# Designing an antibody Fv against a DUF309 protein

The target was a DUF309 domain-containing protein from Campylobacterota.

Target sequence: MLSMNEDLEGALKQYIILLDKGEYFDAHEVLEEAWHPLRLNKDPLANLTKGLINGAVAFEHLKRNKSNASEKARKVMTSYEKHKEIYSDEIRYAILFKAACIKIEELKSAYPEVWC

Starting Fv, with VH and VL each numbered sequentially: VH: EVQLVQSGAEVKKPGASVKVSCKASGYTFTRYSMHWVRQAPGQGLEWIGGIYLLTGRPIYRRKFQGRVTMTADTSTSTVYMELSSLRSEDTAVYYCARRRHGQYDYWGQGTLVTVSS VL: DVQVTQSPSSLSASVGDRVTITCRSSQSLESSRGLDGLSWYLHKPGKAPQLLIYETDTRASGVPDRFSGSGSGTDFTLTISSLQPEDFATYYCMQSVYRPITFGQGTKVEIK

A model of the two together, with the target as the first chain:
């Protein structure tokens, strides 16, 4: 039985709230639980969801600010940049996916030196 | 000062349910999730799950899905964990712990739940 | 599930001794998205567990300098440079890189 952990709609709502709170580690965790069944079932949204997971991880690296934080952030951000292109107005939960991508883009703009 | 205060010890029979409470103080209750971890006699620590307090969204370890329910009352800053269909192997000390940045920075004092015939 | 295994399960030491506890993960904790989710906890009977080290090597607030963490990949170490009377307790590592979150079985540090 799929649990609430694996509910994509609820996971996206929680992800957006956690990004707003700067809790990027928790954001990646909640979305990862919903991502696993998508990956196993080869759902067309698996890679978009993976991109968002990696987007949150980038900002966790920057928040921790350990050795090579910017390099690690850029590495995982490549996944988000590649997979955000899956978004369209026609996908399941399009409004939530769009809101999540917007949050990542807003966070990116706060660290312009990291991405350029 | 952050404090997590749990309800008192419980003795239950197999097949019953138990509901343990955890009252938080000293911080904004909904800012961080609350998780539950248990320790059976002679065993290590075992993660059960958690609850995101702003939304009420739970996350459960797979082995407990179907038997555990986590809820919260924001008006009293209290989290509850209910475990049903109790078995003798559920005998343990149950802890609530505040999850921050992927780790547990504050823990409750623990609640002993004993399941015996 | 990713298992973490501590060594030793118990040890006897005197005040002033250097103590080393290891934690070995069944999978590399670096293979995921590069996040560091290895932490160490201290637990005394009848008391709440206490966070000592998070992110492998970062001391939690109020934790004395004698506690240090190190490691990468599958192998991690907690070191107590000079054991104090209040350090006799059980120590647990925890990984939170993979779900489910898992703890080591514990290492009991006893007075010699």
């Amino acid at each position: 039985m799929l649990s609430m952990n694996e509910d994509l709609e609820g996971a996206l709502k929680q992800y957006i709230i956690l990004l707003d709170k700067g809790e990027y580690f928790d954001a990646h965790e909640v979305l990862e639980e919903a991502w696993h069944p998508l990956r196993l079932n080869k759902d067309p949204l698996a890679n978009l969801t993976k991109g968002l997971i990696n987007g949150a991880v980038a900002f966790e690296h920057l928040k921790r600010n350990k050795s090579n934080a910017s390099e690690k952030a850029r590495k995982v951000m490549t996944s988000y940049e590649k997979h955000k292109e899956i978004y369209s107005d026609e996908i399941r939960y399009a409004i939530l996916f769009k809101a999540a991508c917007i949050k990542i883009e807003e966070l990116k703009s706060a660290y312009p030196e990291v991405w350029c | 000062e952050v404090q997590l205060v749990q309800s008192g010890a419980e003795v239950k029979k197999p097949g019953a349910s138990v509901k343990v409470s955890c009252k938080a103080s000293g911080y904004t209750f909904t800012r961080y999730s609350m998780h539950w971890v248990r320790q059976a006699p002679g065993q290590g620590l075992e993660w059960i799950g958690g609850i995101y307090l702003l939304t009420g969204r739970p996350i459960y370890r797979r082995k407990f899905q179907g038997r555990v329910t986590m809820t919260a009352d924001t008006s009293t800053s209290t989290v509850y964990m209910e475990l049903s269909s109790l078995r003798s192997e559920d005998t343990a000390v149950y802890y609530c712990a505040r999850r921050r940045h992927g780790q547990y920075d504050y823990w409750g004092q623990g609640t002993l739940v004993t399941v015996s015939s | 599930d990713v298992q973490v295994t501590q060594s030793p399960s118990s040890l006897s030491a005197s005040v002033g001794d250097r103590v080393t506890i290891t934690c070995r993960s069944s999978q590399s904790l670096e293979s995921s998205r590069g996040l560091d989710g290895l932490s160490w906890y201290l637990h005394k009977p009848g008391k709440a567990p206490q966070l000592l080290i998070y992110e492998t090597d970062t001391r939690a607030s109020g934790v004395p300098d004698r506690f240090s963490g190190s490691g990468s990949g599958t192998d991690f170490t907690l070191t107590i440079s000079s054991l104090q009377p209040e350090d006799f307790a059980t120590y647990y590592c925890m990984q939170s890189v993979y779900r489910p979150i898992t703890f080591g079985q514990g290492t009991k540090v006893e007075i010699k």

Every complex described here was modelled, so the structures and binding outcomes are predictions rather than measurements.

## CDR-H3 and the light-chain loops

Next to the starting design, the first incumbent, the VH R99Y variant was predicted to bind equally well. The CDR-H3 arginine had formed a salt bridge with target E29. Tyrosine hydrogen-bonded to that glutamate instead and packed against both it and target F25. A large neutral side chain could apparently stand in for the charge, but the incumbent stayed.

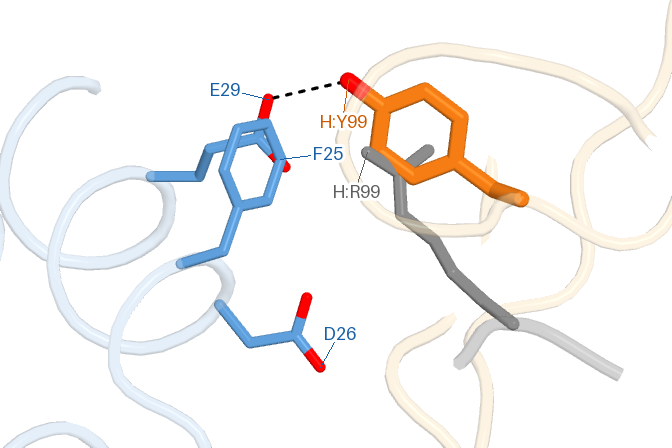
VH R99Y, with the old side chain in gray, the new one in orange, and target F25, D26 and E29 in blue. These views use one predicted model apiece and draw its polar contacts as dashes; the discussion ignores those that don't recur across predictions.

VL D57S rendered the binder neither more nor less potent in the predictions, and was not kept. The CDR-L2 aspartate had paired with target K66, whereas serine found no lasting partner. That salt bridge may have been dispensable because VL E55 also engaged the same lysine.

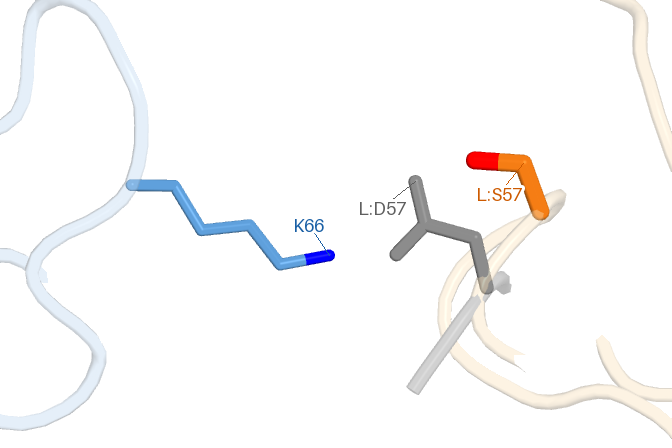
VL D57S beside target K66.

The VL L35P variant was built from the incumbent and was predicted to be much the weaker binder. Leucine, in CDR-L1, had nestled among target F25, H28, V57, E60 and H61. The variant could not be placed reliably on the target, so its contacts are unknown. Proline's short reach and restricted backbone are both possible causes.

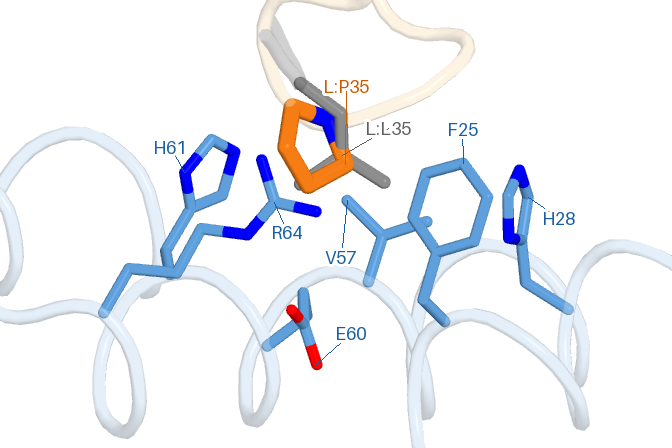
VL L35P with target F25, H28, V57, E60, H61 and R64.

Compared with the incumbent, the VH H101R variant was predicted to bind better, and it became the new incumbent. The CDR-H3 histidine had packed against and hydrogen-bonded to target K63. Arginine formed a salt bridge with target E60 and a backbone hydrogen bond to target D26, despite lying near the target's positive K63 and R64. The pose shifted too, letting the backbones of VH T30 and R31 bond to target Q14. Reaching the glutamate with a long, positive side chain plausibly outweighed the repulsion.

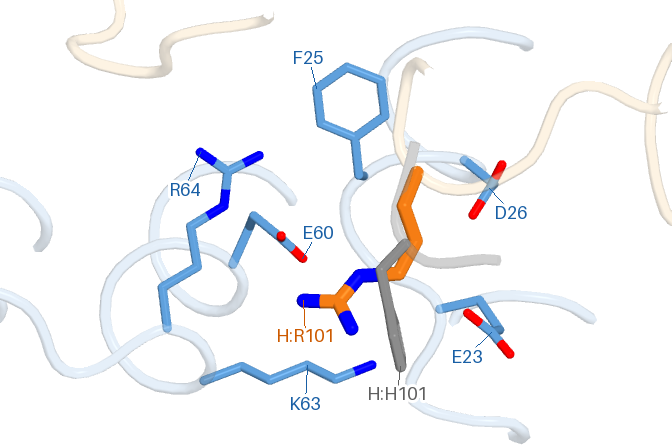
VH H101R among target D26, E60, K63 and R64.

VL E30W left predicted potency about where it was, and the incumbent stood. The CDR-L1 glutamate had made a salt bridge with target K72, while tryptophan made no consistent contact. The ion pair therefore seemed to contribute little, as is common where water competes for the charges.

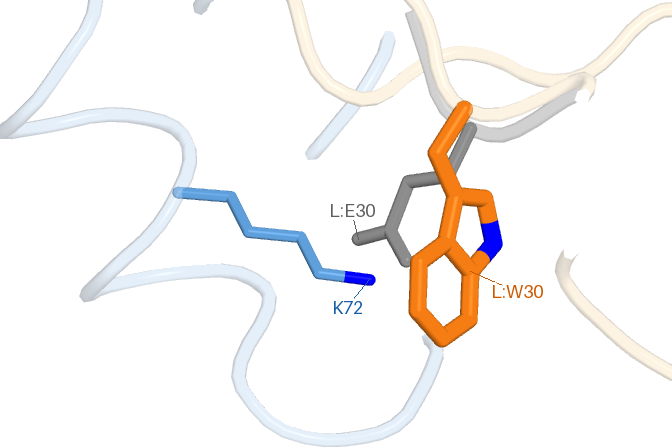
VL E30W beside target K72.

Built from the incumbent, the VL R99N variant was the weaker binder in the model. The CDR-L3 arginine had paired with target E33; the shorter, neutral asparagine held on to nothing. The bonds from VH T30 and R31 to target Q14 also disappeared. The acidic surface here appeared to suit a long, positive side chain.

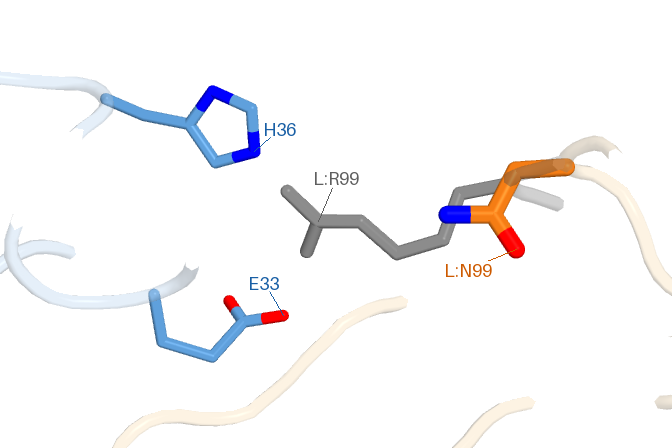
VL R99N with target E33 and H36.

## Around target F25 and E29

Next to the incumbent, the VL L35V variant was predicted to bind worse. Leucine had touched target F25, V57, E60, H61 and R64, but valine reached only the first two, and the CDR-H1 bonds to target Q14 were lost. Valine is hydrophobic too, but one carbon shorter, which suggests that this patch required reach as well as nonpolar character.

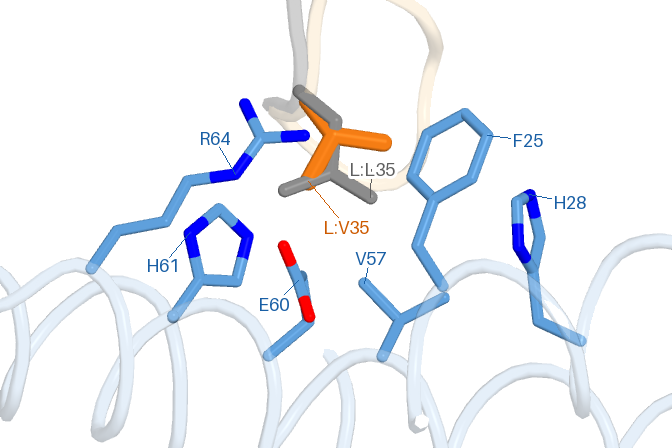
VL L35V with target F25, V57, E60, H61 and R64.

VH R101I rendered the binder far less potent in the predictions. Arginine's salt bridge to target E60 and backbone bond to target D26 were gone, and isoleucine only grazed target F25, E60 and R64. Any relief from the nearby positive charges evidently did not repay the lost polar interactions.

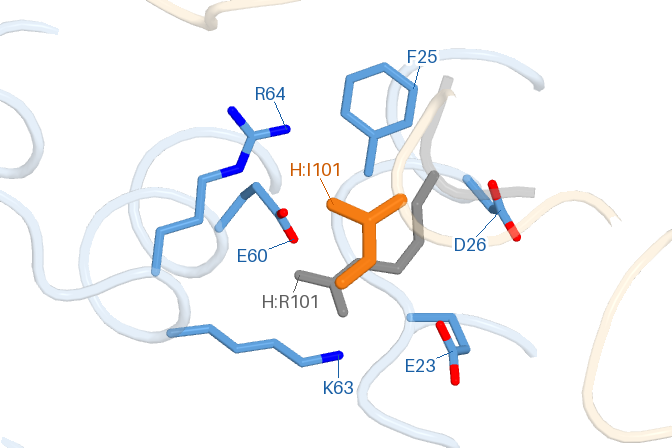
VH R101I among target F25, D26, E60 and R64.

The VH R99N variant, made from the incumbent, was computed to be the weaker binder. Arginine had packed against target E29 and formed a salt bridge with it, whereas asparagine scarcely reached it. In the shifted pose, VH Y52 and VL R99 picked up that glutamate without making good the loss. Since tyrosine had been tolerated in the starting design, reach may have mattered more than charge at this position.

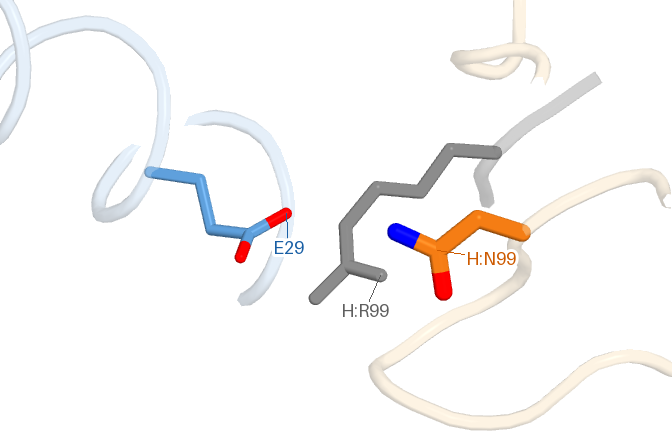
VH R99N beside target E29.

Against the incumbent, which now carried VH H101R, a repeat of VL L35P was predicted to bind far worse. This time the contacts could be read: proline lay against target F25, H28, V57 and E60 but lacked leucine's contacts with target H61 and R64. Valine had kept less of that packing yet suffered less, so proline probably also disturbed the loop's backbone.

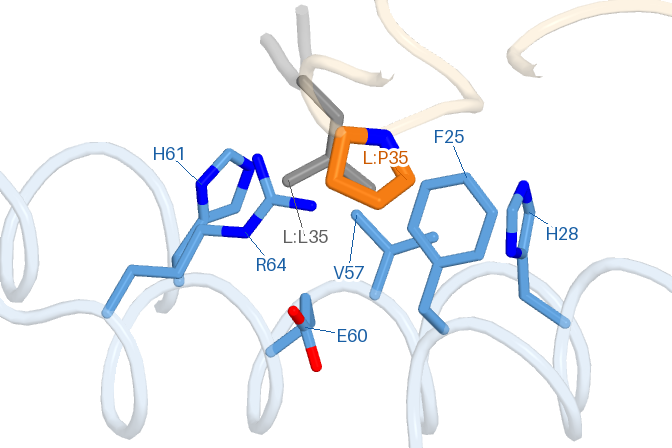
VL L35P among target F25, H28, V57, E60, H61 and R64.

VL G34Q made the binder less potent in the model. The CDR-L1 glycine had only brushed target H61 and K72; glutamine gained no stable contact, and the pose moved. The direct contacts explain little here. Glycine may have permitted a loop shape that positioned its neighbour, VL L35.

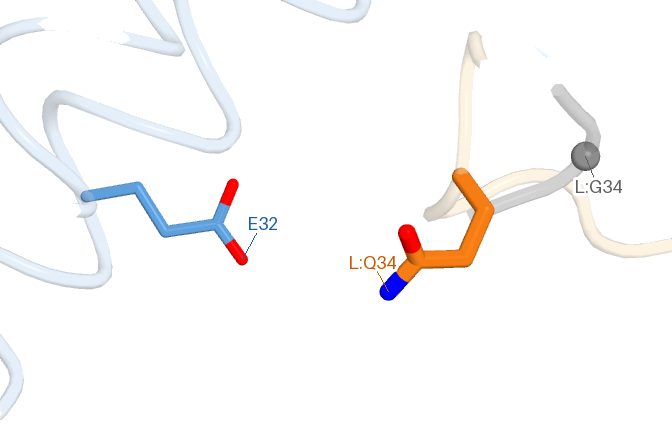
VL G34Q near target E32, with the old binder laid onto the new pose.

The VH G102T variant was built from the same incumbent and was predicted to be far weaker. Glycine, in CDR-H3, had made glancing contact with target F25. Threonine packed against that ring, but the pose shifted and the CDR-H1 bonds to target Q14 were lost. A branched side chain may have crowded the site or strained the loop. An added contact is not necessarily a gain.

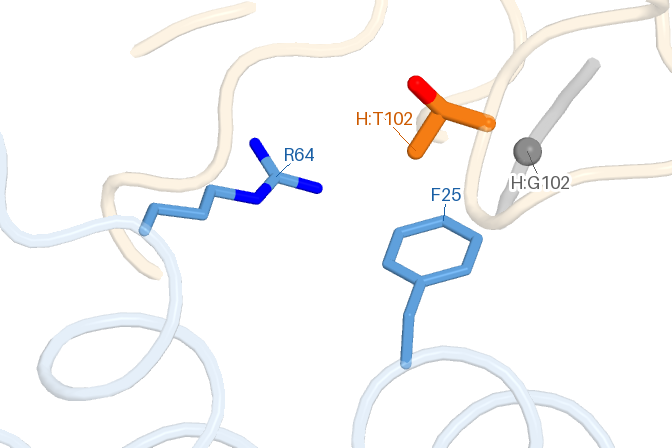
VH G102T with target F25 and R64.

## CDR-H2 and the helix bearing target Q14

Next to the incumbent, the VH L54E variant was predicted to bind better, and the swap was carried forward alongside VH H101R. Leucine had rested against target K13 and Q14. Glutamate hydrogen-bonded to target Q14, packed against I17 and formed a salt bridge with K21, so an acid seemed a better match for this polar, lysine-bearing helix. As the pose shifted, the backbones of VH T30 and R31 switched from target Q14 to K21. Losing their bonds to Q14, seen in several weaker variants, was therefore not itself a reliable sign of harm.

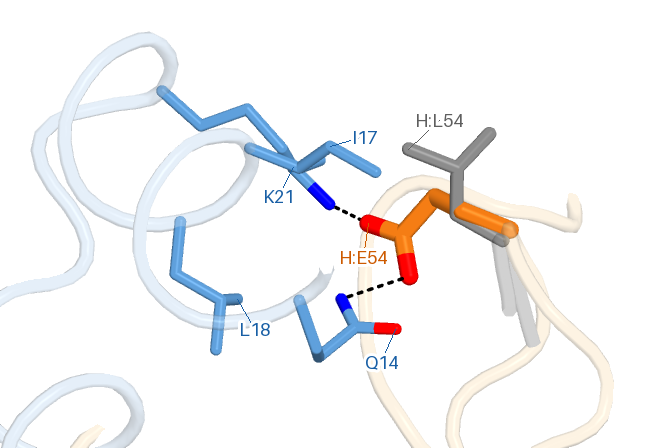
VH L54E with target Q14, I17, L18 and K21, the old binder laid onto the new pose.

VH T55V rendered the new incumbent neither more nor less potent in the predictions, so threonine stayed. Its hydrogen bond to target Q14 gave way to valine's faint contact with target Q14 and I17. The two side chains are similar in shape, which suggests that the hydroxyl added little.

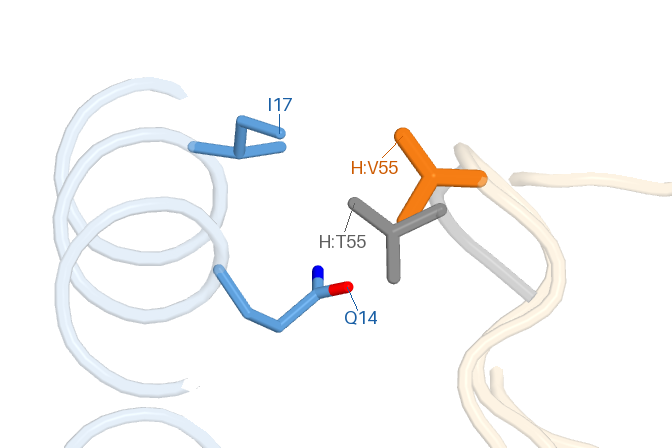
VH T55V beside target Q14 and I17.

## CDR-L1 and CDR-H1

Made from the incumbent, the VL R33E variant was predicted to be neither stronger nor weaker, and was not adopted. Arginine had formed a salt bridge with target E32, hydrogen-bonded to N54 and packed against I53 and V57. Glutamate kept only the packing on target V57 and a backbone bond to target H61, while placing a like charge near E32. The contacts do not explain why this reversal cost so little, though the retained ones may have mattered most.

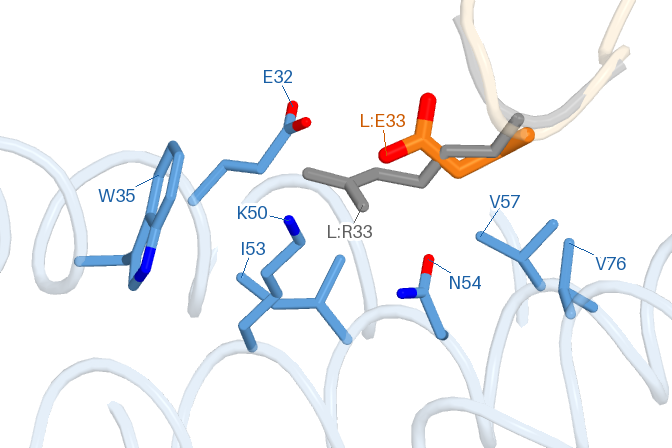
VL R33E with target E32, I53, N54 and V57.

Compared with the incumbent, the VH T30A variant was expected to bind equally well, and it too was set aside. Both residues hydrogen-bonded to target K21 through the backbone, an interaction that does not require threonine's side chain.

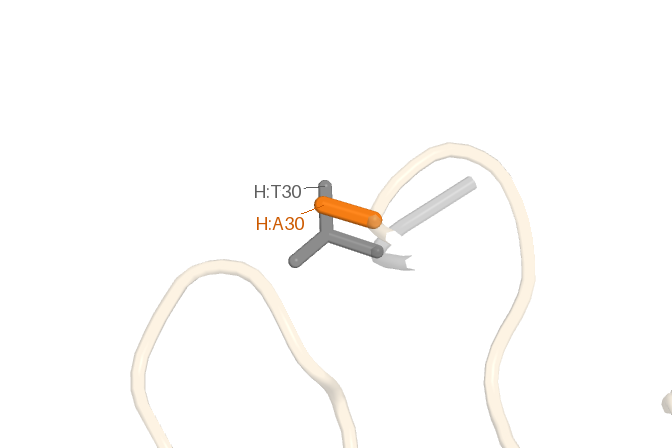
VH T30A, with no target residue close enough to be drawn.

## The interface as a whole

The best design carried VH H101R and VH L54E. It was predicted to bind far better than the starting Fv, and its interface was modelled with confidence.

Final sequence: VH: EVQLVQSGAEVKKPGASVKVSCKASGYTFTRYSMHWVRQAPGQGLEWIGGIYLETGRPIYRRKFQGRVTMTADTSTSTVYMELSSLRSEDTAVYYCARRRRGQYDYWGQGTLVTVSS VL: DVQVTQSPSSLSASVGDRVTITCRSSQSLESSRGLDGLSWYLHKPGKAPQLLIYETDTRASGVPDRFSGSGSGTDFTLTISSLQPEDFATYYCMQSVYRPITFGQGTKVEIK

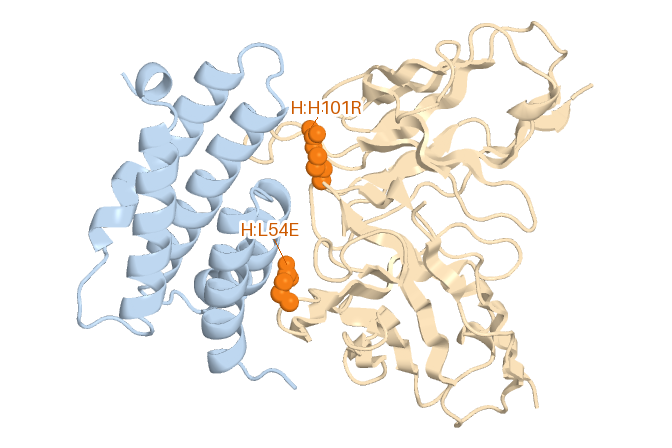
The final complex, with the target in pale blue, the binder in pale orange, and the VH L54E and H101R side chains as orange spheres.

The predictions favored well-placed complementary charges: arginine at VH 101 facing target E60, glutamate at VH 54 facing target Q14 and K21, and arginine at VL 99 facing target E33. At VH 99 they favored a side chain long enough to bond with target E29, whether arginine or, in the starting design, tyrosine. At VL 35 they favored leucine, covering the patch around target F25, V57 and H61. Glycine was preferred at VL 34 and VH 102, although only one alternative was tried at each.

VL 30, 33 and 57 and VH 30 and 55 each tolerated the swap tested, so a modelled salt bridge or hydrogen bond did not always mark an important side chain. VH Y52, VH R57 and VL E55 made extensive contacts but were never varied, leaving their contribution unknown. The predictions argued against proline or valine at VL 35, isoleucine at VH 101, asparagine at position 99 of either chain, and the added bulk of glutamine at VL 34 or threonine at VH 102.